The binder covers a surface of an Actinomycetes AAA family ATPase where loops carrying aromatic, aliphatic and acidic side chains lie beside a helix rich in polar and charged residues.

Target sequence: MGAQPVVTKTLTRRVSMANNAGVPIATEPLHQGEQFSPLVWLVGAHGGAGTTSLAHAIAAFGDAGQQWPAEDEFPWTVIVARTTREGLEAAHDTALQAQAGKCGDCKVLGVILVADAPGKMPKAIEQRMTVLERVVPTIWTVDYHSSWRETLTKDRPQWSPLDDEPEPIERKWWQKNKTDHTPDTIPVAVQEMAEEIIDRARQAQKHL

The starting design is a 76-residue helical minibinder: QDRRELARMLGSAQMYALSFVSKNPGNPEARKEVREAYKDLKRKIKAVLASGKGFSEEDFRRLVSLYKEFKEEYAQ

Here is the predicted structure of the unmutated complex.
């Protein structure tokens, strides 16, 4: 039985999304207690963008939901959207909001586009990505991952390379099946994306 | 004020360590070394931040010195 009520954290993190003035700026810090600020905040351009799944997978990333974080130790931010026509429009609008300086102290490093379905990206989506490329420094893509729809977030693997380096594990024949259905680590492509984003934050920090 | 600076130093150290690890995939000894150095710095900063007594100027300067050494070694 959990002693701390989930309601307290929910109230702290909830922000009204009722108006059309763009993604709101949080009025209170998003991190809590003795937690240190994330190195990079993920801002959802729309509901269901994938910020919670990505922030869970990548320990250094914070989940801002559909809001710009309030003043924090680090301003580095990445916009997240689904790879749909509506998602790309939302990402574009959110990026323009940031260009206009209507994002508090946040500094946008780019956009993560999360695939909405398996398979080839439609030409209409590719054309919209070209428009988006004009307003953000970088676009990263995350492939469709059925395991994220089939598991609870809390049960998914996390990438936290500074806590422990896994011991080399002798692979037994039965572990191959486990890897196919319930991976022990985050997808390699997501790990590589996280490394690039963190390095971009480091480079930007050196120039501040 | 000093607490916020320590928190920023720890976050920056994490950023430098993560970037160092990613840039040295073929050097397991260097990767282990930076992880150990980061964990040591983190432990020392957290111990000071968790103290109910607060912390002295001497403790702060010691941590700043340790952070600067870490940054010099691993922030490229």
């Amino acid at each position: 039985m959990g002693a701390q009520p989930v309601v307290t954290k929910t109230l702290t993190r909830r922000v009204s999304m009722a108006n059309n003035a763009g993604v709101p700026i949080a009025t209170e810090p998003l991190h809590q207690g003795e937690q240190f600020s994330p190195l990079v905040w993920l801002v959802g351009a729309h509901g269901g963008a994938g910020t919670t799944s990505l922030a869970h997978a990548i320990a250094a990333f914070g989940d801002a939901g559909q809001q710009w974080p309030a003043e924090d130790e680090f301003p580095w931010t990445v916009i997240v959207a689904r790879t749909t026509r509506e998602g790309l429009e939302a990402a574009h609008d959110t990026a323009l909001q940031a260009q206009a300086g209507k994002c508090g102290d946040c500094k946008v490093l780019g956009v993560i586009l999360v695939a909405d379905a398996p398979g080839k990206m439609p030409k209409a989506i590719e054309q919209r990505m070209t428009v988006l490329e004009r307003v953000v420094p970088t676009i990263w893509t995350v492939d469709y991952h059925s395991s994220w729809r089939e598991t609870l977030t809390k049960d998914r693997p996390q990438w936290s390379p500074l806590d422990d380096e896994p011991e080399p594990i002798e692979r037994k024949w039965w572990q191959k099946n486990k890897t196919d259905h319930t991976p022990d680590t985050i997808p390699v492509a997501v790990q590589e994306m996280a490394e690039e984003i963190i390095d971009r934050a480091r480079q930007a920090q050196k120039h501040l | 004020q000093d607490r916020r600076e320590l928190a920023r130093m720890l976050g920056s150290a994490q950023m430098y360590a993560l970037s160092f690890v990613s840039k040295n995939p073929g050097n397991p000894e260097a990767r282990k070394e930076v992880r150990e150095a980061y964990k040591d710095l983190k432990r020392k900063i957290k111990a000071v931040l968790a103290s109910g007594k607060g912390f002295s100027e001497e403790d702060f300067r010691r941590l700043v010195s340790l952070y600067k050494e870490f940054k010099e070694e691993y922030a490229q």

The binder's first helix runs from the target's F36, L39 and F74 to L162 and the helical stretch from E195 to Q205. Its second helix meets F36 and the segment from P161 to E165. All structures and outcomes here are computed, with effects judged by comparing predicted interfaces rather than by measurement. Each variant is built on the reference, the best design so far, and compared with it.

## Variant 1: K42Q

K42Q is predicted to be very harmful. In the starting design, this second-helix lysine only grazes the target's D163, yet with glutamine the binder cannot be placed confidently. Losing positive charge near an acidic loop may matter, but so faint a contact hardly explains the drop.

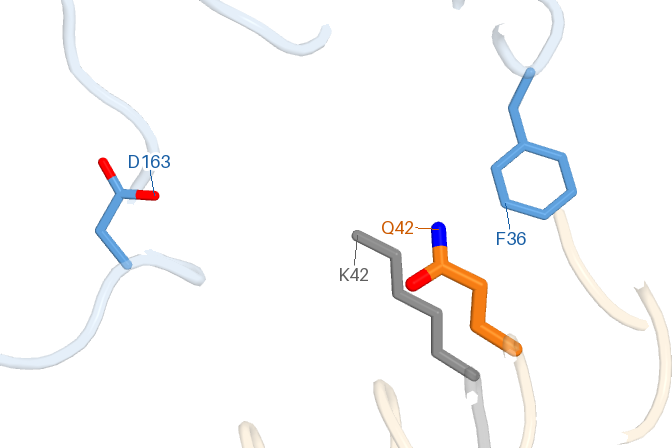
K42Q is shown near the target's F36 and D163, with the old side chain gray, the new one orange and target residues blue. Only one of the repeated predictions is pictured each time, with dashes for its possible hydrogen bonds; the discussion ignores those that don't recur across predictions.

## Variant 2: L10S/R35Y

L10S/R35Y underperforms badly in silico. The binder's L10 packs against the target's F36, while R35 hydrogen-bonds to the target's P161 backbone and forms a salt bridge with E165. Serine gives up hydrophobic surface and tyrosine gives up charge, so either could explain why no reliable binding mode emerges.

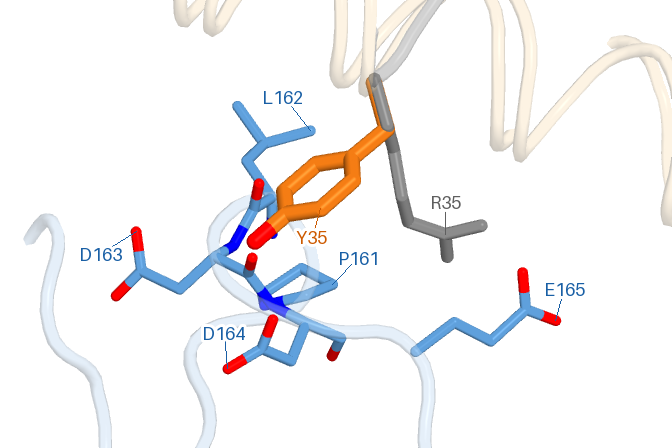
R35Y, with the variant overlaid on the earlier design's pose, is shown beside target residues P161 to E165.

## Variant 3: L10I

With L10I, the design is predicted to bind much more weakly. Isoleucine still meets the target's F36, but elsewhere the binder's M15 loses Q205 and its K39 loses D163. The change in side-chain shape may disturb how the binder sits.

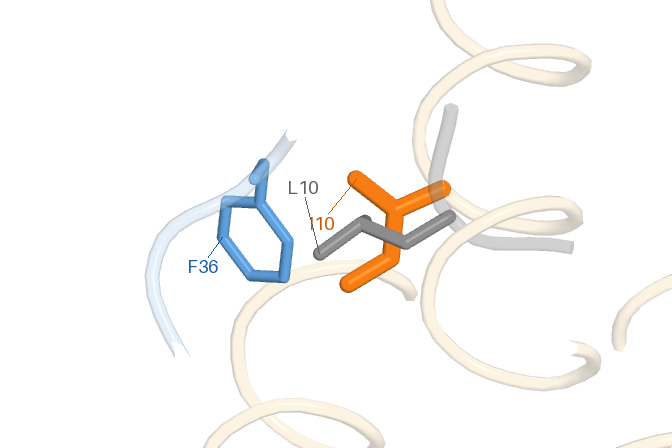
L10I is shown with the target's F36.

## Variant 4: R4M/Q76D

R4M/Q76D is predicted to be strongly harmful. Methionine cannot keep the salt bridge from the binder's R4 to the target's E73. At the binder's C-terminus, aspartate pairs with the target's R202 in place of a backbone hydrogen bond to K206. The new ion pair apparently does not compensate, and binder residues M15 and K39 also lose contacts.

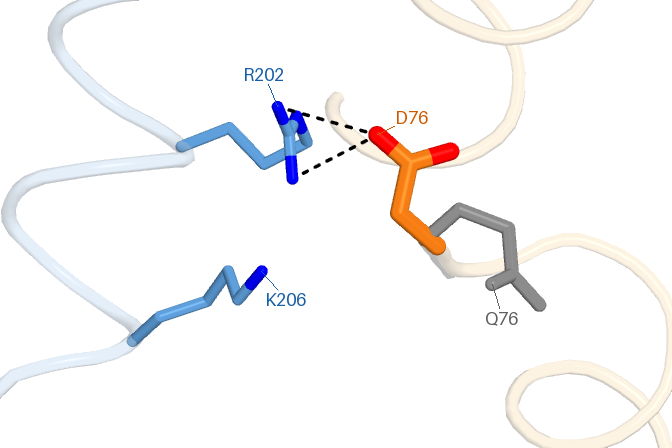
Q76D is shown with the target's R202 and K206.

## Variant 5: Y16I

Y16I underperforms by a wide margin in silico. The first-helix tyrosine lies against the target's R202, and the isoleucine variant has no dependable placement. A broad ring probably suits arginine's long, flat-ended side chain better than a short, branched group does.

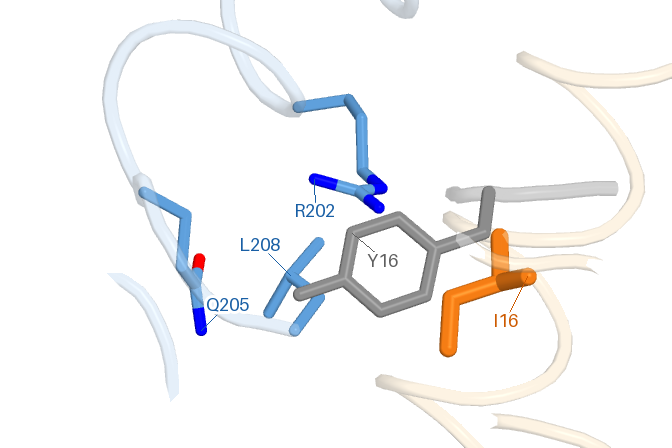
Y16I is shown among the target's R202, Q205 and L208.

## Variant 6: R4L/L10M

The pair R4L/L10M is predicted to weaken binding greatly. Leucine removes the charge that pairs with the target's E73, and methionine puts a longer, more flexible chain where the binder meets F36. The modelled complex becomes uncertain, and the two effects cannot be separated.

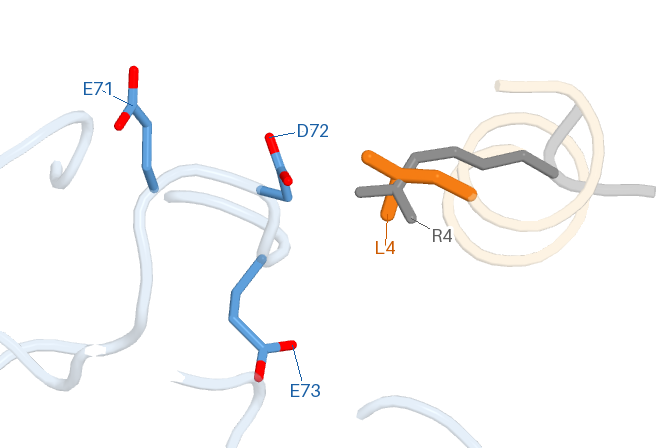
R4L is shown beside the target's E71, D72 and E73.

## Variant 7: R8M

R8M is predicted to be highly harmful. The binder's R8 rests on the target's F74, next to the acidic D72 and E73. Methionine keeps a long chain but yields no trustworthy complex, suggesting that positive charge matters here as well as packing.

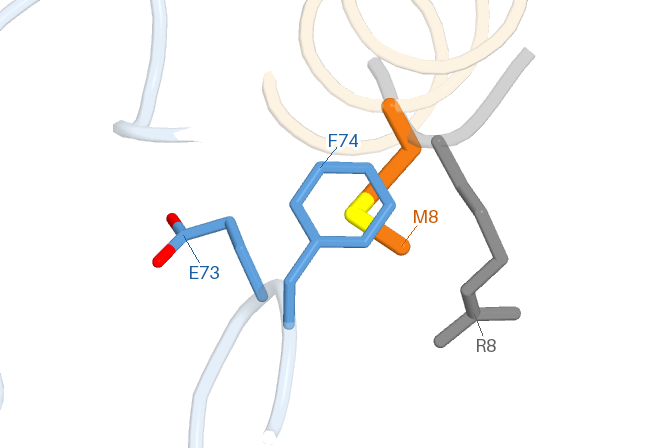
R8M is shown with the target's E73 and F74.

## Variant 8: K23P/R31K/R35K

K23P/R31K/R35K underperforms severely in silico, leaving the binder's position unresolved. Proline removes K23's salt bridge to the target's D199 and may distort the first helix. Lysine at 35 keeps the charge but may not reach both the target's P161 backbone and E165 as arginine does. The binder's R31 has no stable contact to lose.

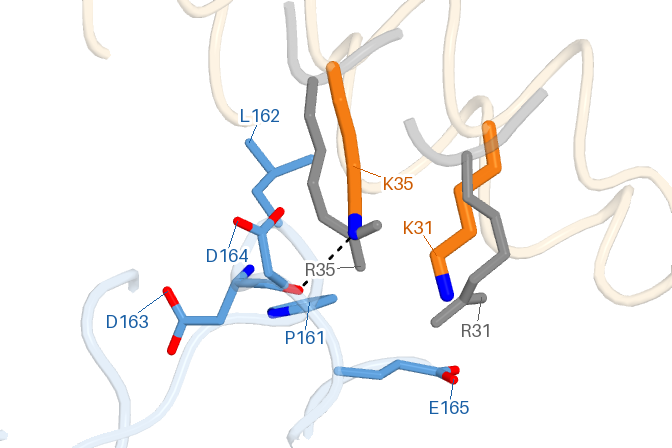
R35K and R31K are shown near target residues P161 to E165.

## Variant 9: Y16F/L18F/K23M

Y16F/L18F/K23M is predicted to bind far more weakly. The binder's L18 fits against the target's P161, L162 and I198, whereas phenylalanine reaches W159 and E195 but leaves L162. The binder's F16 no longer holds R202, and M23 cannot pair with D199. These losses may outweigh the ring's new contacts and a new salt bridge from the binder's R31 to E165.

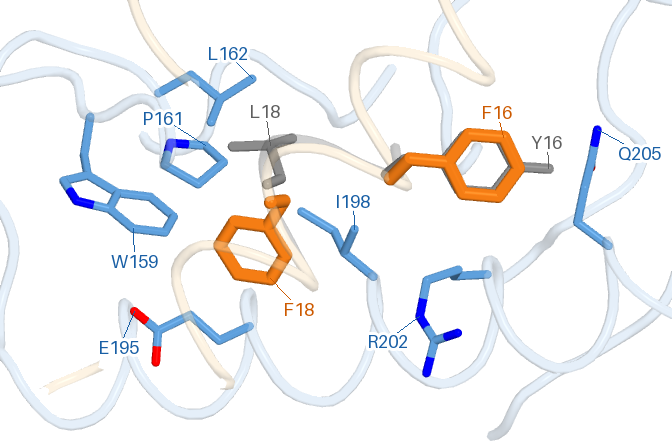
L18F and Y16F are shown with the target's W159, P161, L162, E195, I198, R202 and Q205.

## Variant 10: L18Q/K23N

In silico, L18Q/K23N underperforms heavily. Glutamine keeps leucine's packing partners and adds a hydrogen bond to the target's S160, while asparagine only brushes D199. Placing an amide in a hydrophobic patch and losing the salt bridge are both plausible costs.

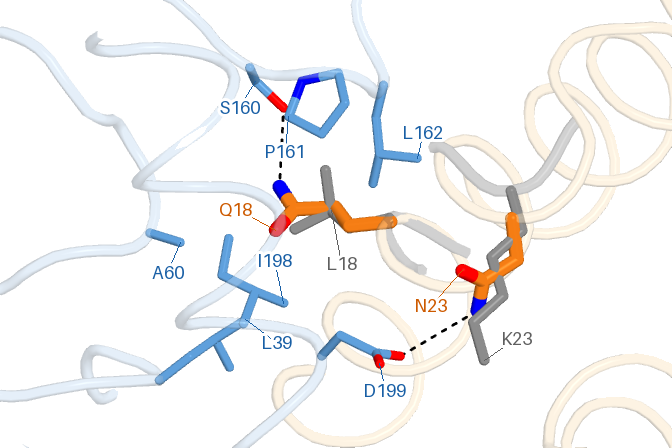
L18Q and K23N are shown with target residues including S160, P161, L162, I198 and D199.

## Variant 11: G11P

G11P is predicted to be helpful. Glycine scarcely reaches the target's L39 and F74, whereas proline packs against both and against S37. The binder's S12 also takes over contact with F74 from M15. Proline often disrupts helices, but here its compact ring seems to fill an empty space. This variant becomes the reference.

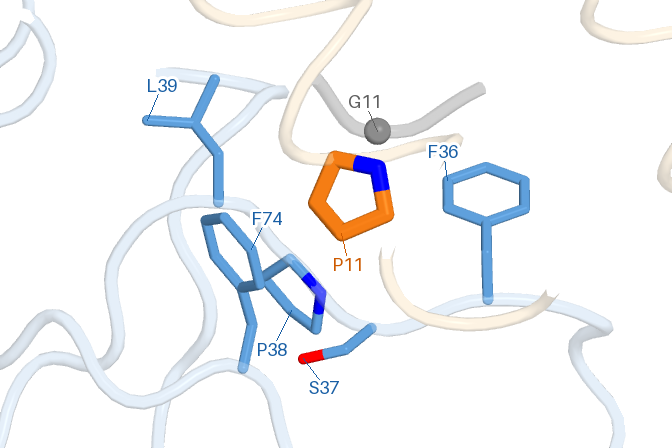
G11P is shown against the target's F36, S37, P38, L39 and F74.

## Variant 12: A7Y/R8K

A7Y/R8K is predicted to be harmless, with no clear gain. Tyrosine reaches the target's H31, where alanine only skims F36. Lysine keeps the packing on F74 and adds a salt bridge to D72, consistent with a preference for positive charge at binder position 8. The reference is unchanged.

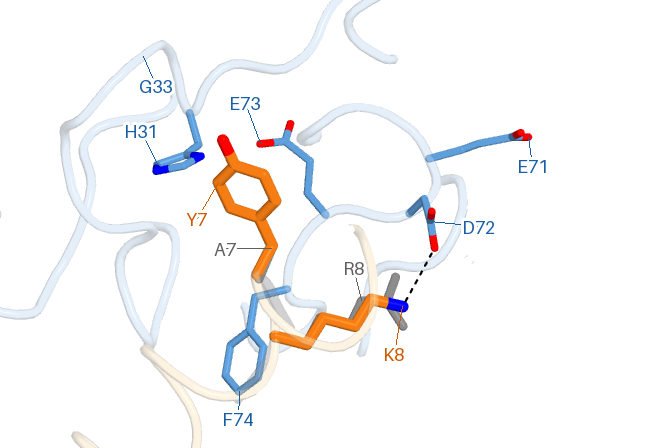
R8K and A7Y are shown with target residues including H31, D72, E73 and F74.

## Variant 13: R4D/Y16F

R4D/Y16F is predicted to bind much more weakly. Aspartate puts a negative charge near the target's D72, which R4 only lightly touches in the reference. Phenylalanine packs on R202 and K206 but lacks the hydroxyl for tyrosine's hydrogen bond to Q205. The binder's S12 and S22 lose their hydrogen bonds to Q205 and E195 too. Either substitution could be responsible.

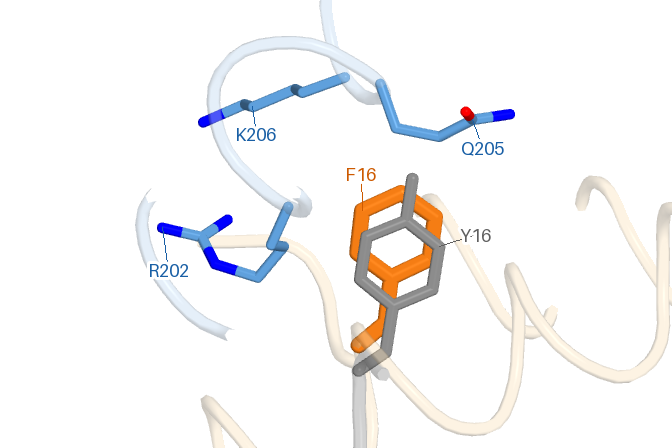
Y16F is shown with the target's R202, Q205 and K206.

## Variant 14: K39E/L49A

K39E/L49A underperforms in silico. The binder's K39 lies against the target's D163, and glutamate loses that contact, plausibly through repulsion. Neither leucine nor alanine at 49 steadily touches the target in this comparison. The binder shifts toward H31, S37 and E73, while its S12 and Y16 lose contacts with F74, Q205 and R202.

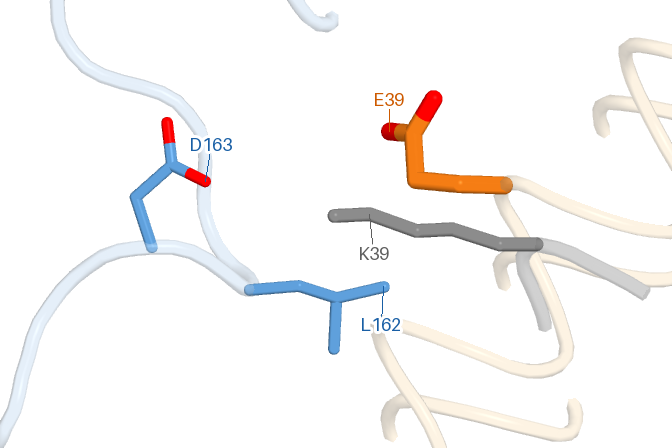
K39E is shown with the target's L162 and D163.

## Variant 15: A7G/L10V/K46R

A7G/L10V/K46R is predicted to bind more tightly. Valine keeps the packing on the target's F36, and arginine at 46 adds a contact with that ring which lysine does not sustain in the reference. Glycine, like alanine, only skims it. The smaller valine and flat guanidinium group may enclose F36 better, though no substitution is tested alone. All three carry forward.

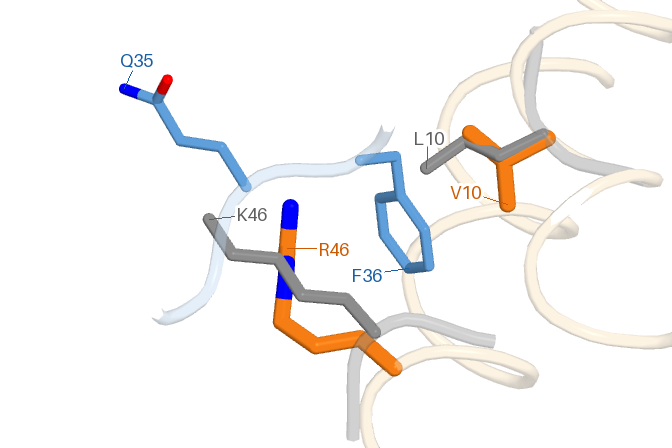
K46R and L10V are shown around the target's Q35 and F36.

## Variant 16: M15V/S22E/K42Q

M15V/S22E/K42Q is predicted to be harmful. Valine keeps the target's R202 and Q205 but loses methionine's contacts with L39 and A201. Glutamate at 22 gives up serine's hydrogen bond to the target's E195, which may repel it. Glutamine at 42 still packs on F36. The binder shifts, and its Y16 comes away from R202.

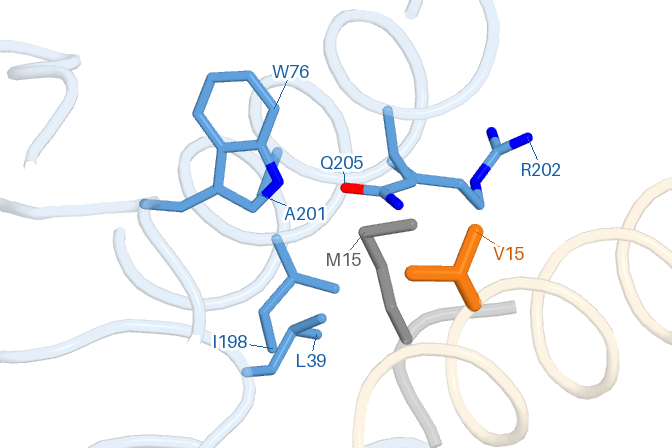
M15V is shown with the target's L39, W76, I198, A201, R202 and Q205.

## Variant 17: M15V/V48A

M15V/V48A outperforms the reference in silico and replaces it. This time valine retains all of methionine's partners on the target: L39, A201, R202 and Q205. The binder's S12 gains a backbone hydrogen bond to Q205, and Y16 gains packing on Q205 and K206. The shorter side chain may let the helix settle closer, although V48A, which has no steady target contact, could contribute indirectly. The previous variant's loss therefore probably involves S22E or K42Q.

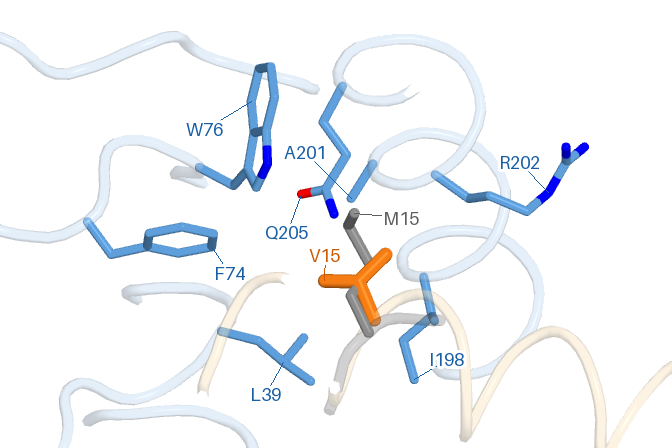
M15V is shown among the target's L39, F74, W76, I198, A201, R202 and Q205.

## The resulting design

Variant 17 is the best overall, carrying A7G/L10V/G11P/M15V/K46R/V48A. It far outperforms the starting design in silico, and its interface is predicted with confidence.

Final sequence: QDRRELGRMVPSAQVYALSFVSKNPGNPEARKEVREAYKDLKRKIRAALASGKGFSEEDFRRLVSLYKEFKEEYAQ

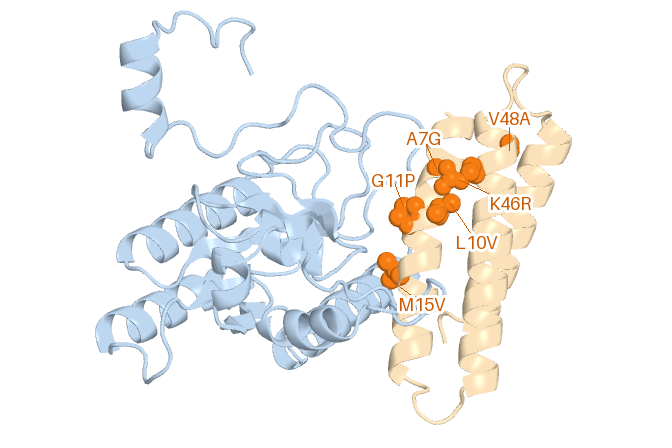
The final complex has the target in pale blue, the binder in pale orange and side chains that differ from the start as orange spheres.

## What this target wants

The predictions favor compact nonpolar side chains along the binder's first helix: V10 on the target's F36, P11 against S37, L39 and F74, V15 between L39 and the target helix, and L18 on P161, L162 and I198. Of the helpful substitutions, only G11P is tested alone. From the second helix, K42, I45, R46 and L49 also gather around F36.

Around this core, the models favor tyrosine at binder position 16 against R202, and serines at 12, 19 and 22 that hydrogen-bond to the target helix. They also favor positive charge facing the target's acidic regions: R4 and arginine or lysine at 8 near D72, K23 at D199, and R35 and K39 along P161 to D164.

The predictions argue against neutralizing or reversing those charges, replacing Y16, or putting isoleucine at 10. With less certainty, because the changes come in combinations, they also disfavor glutamate at 22 and aromatic or polar residues at 18. A new salt bridge or hydrogen bond does not ensure a predicted gain when established contacts are lost along with it.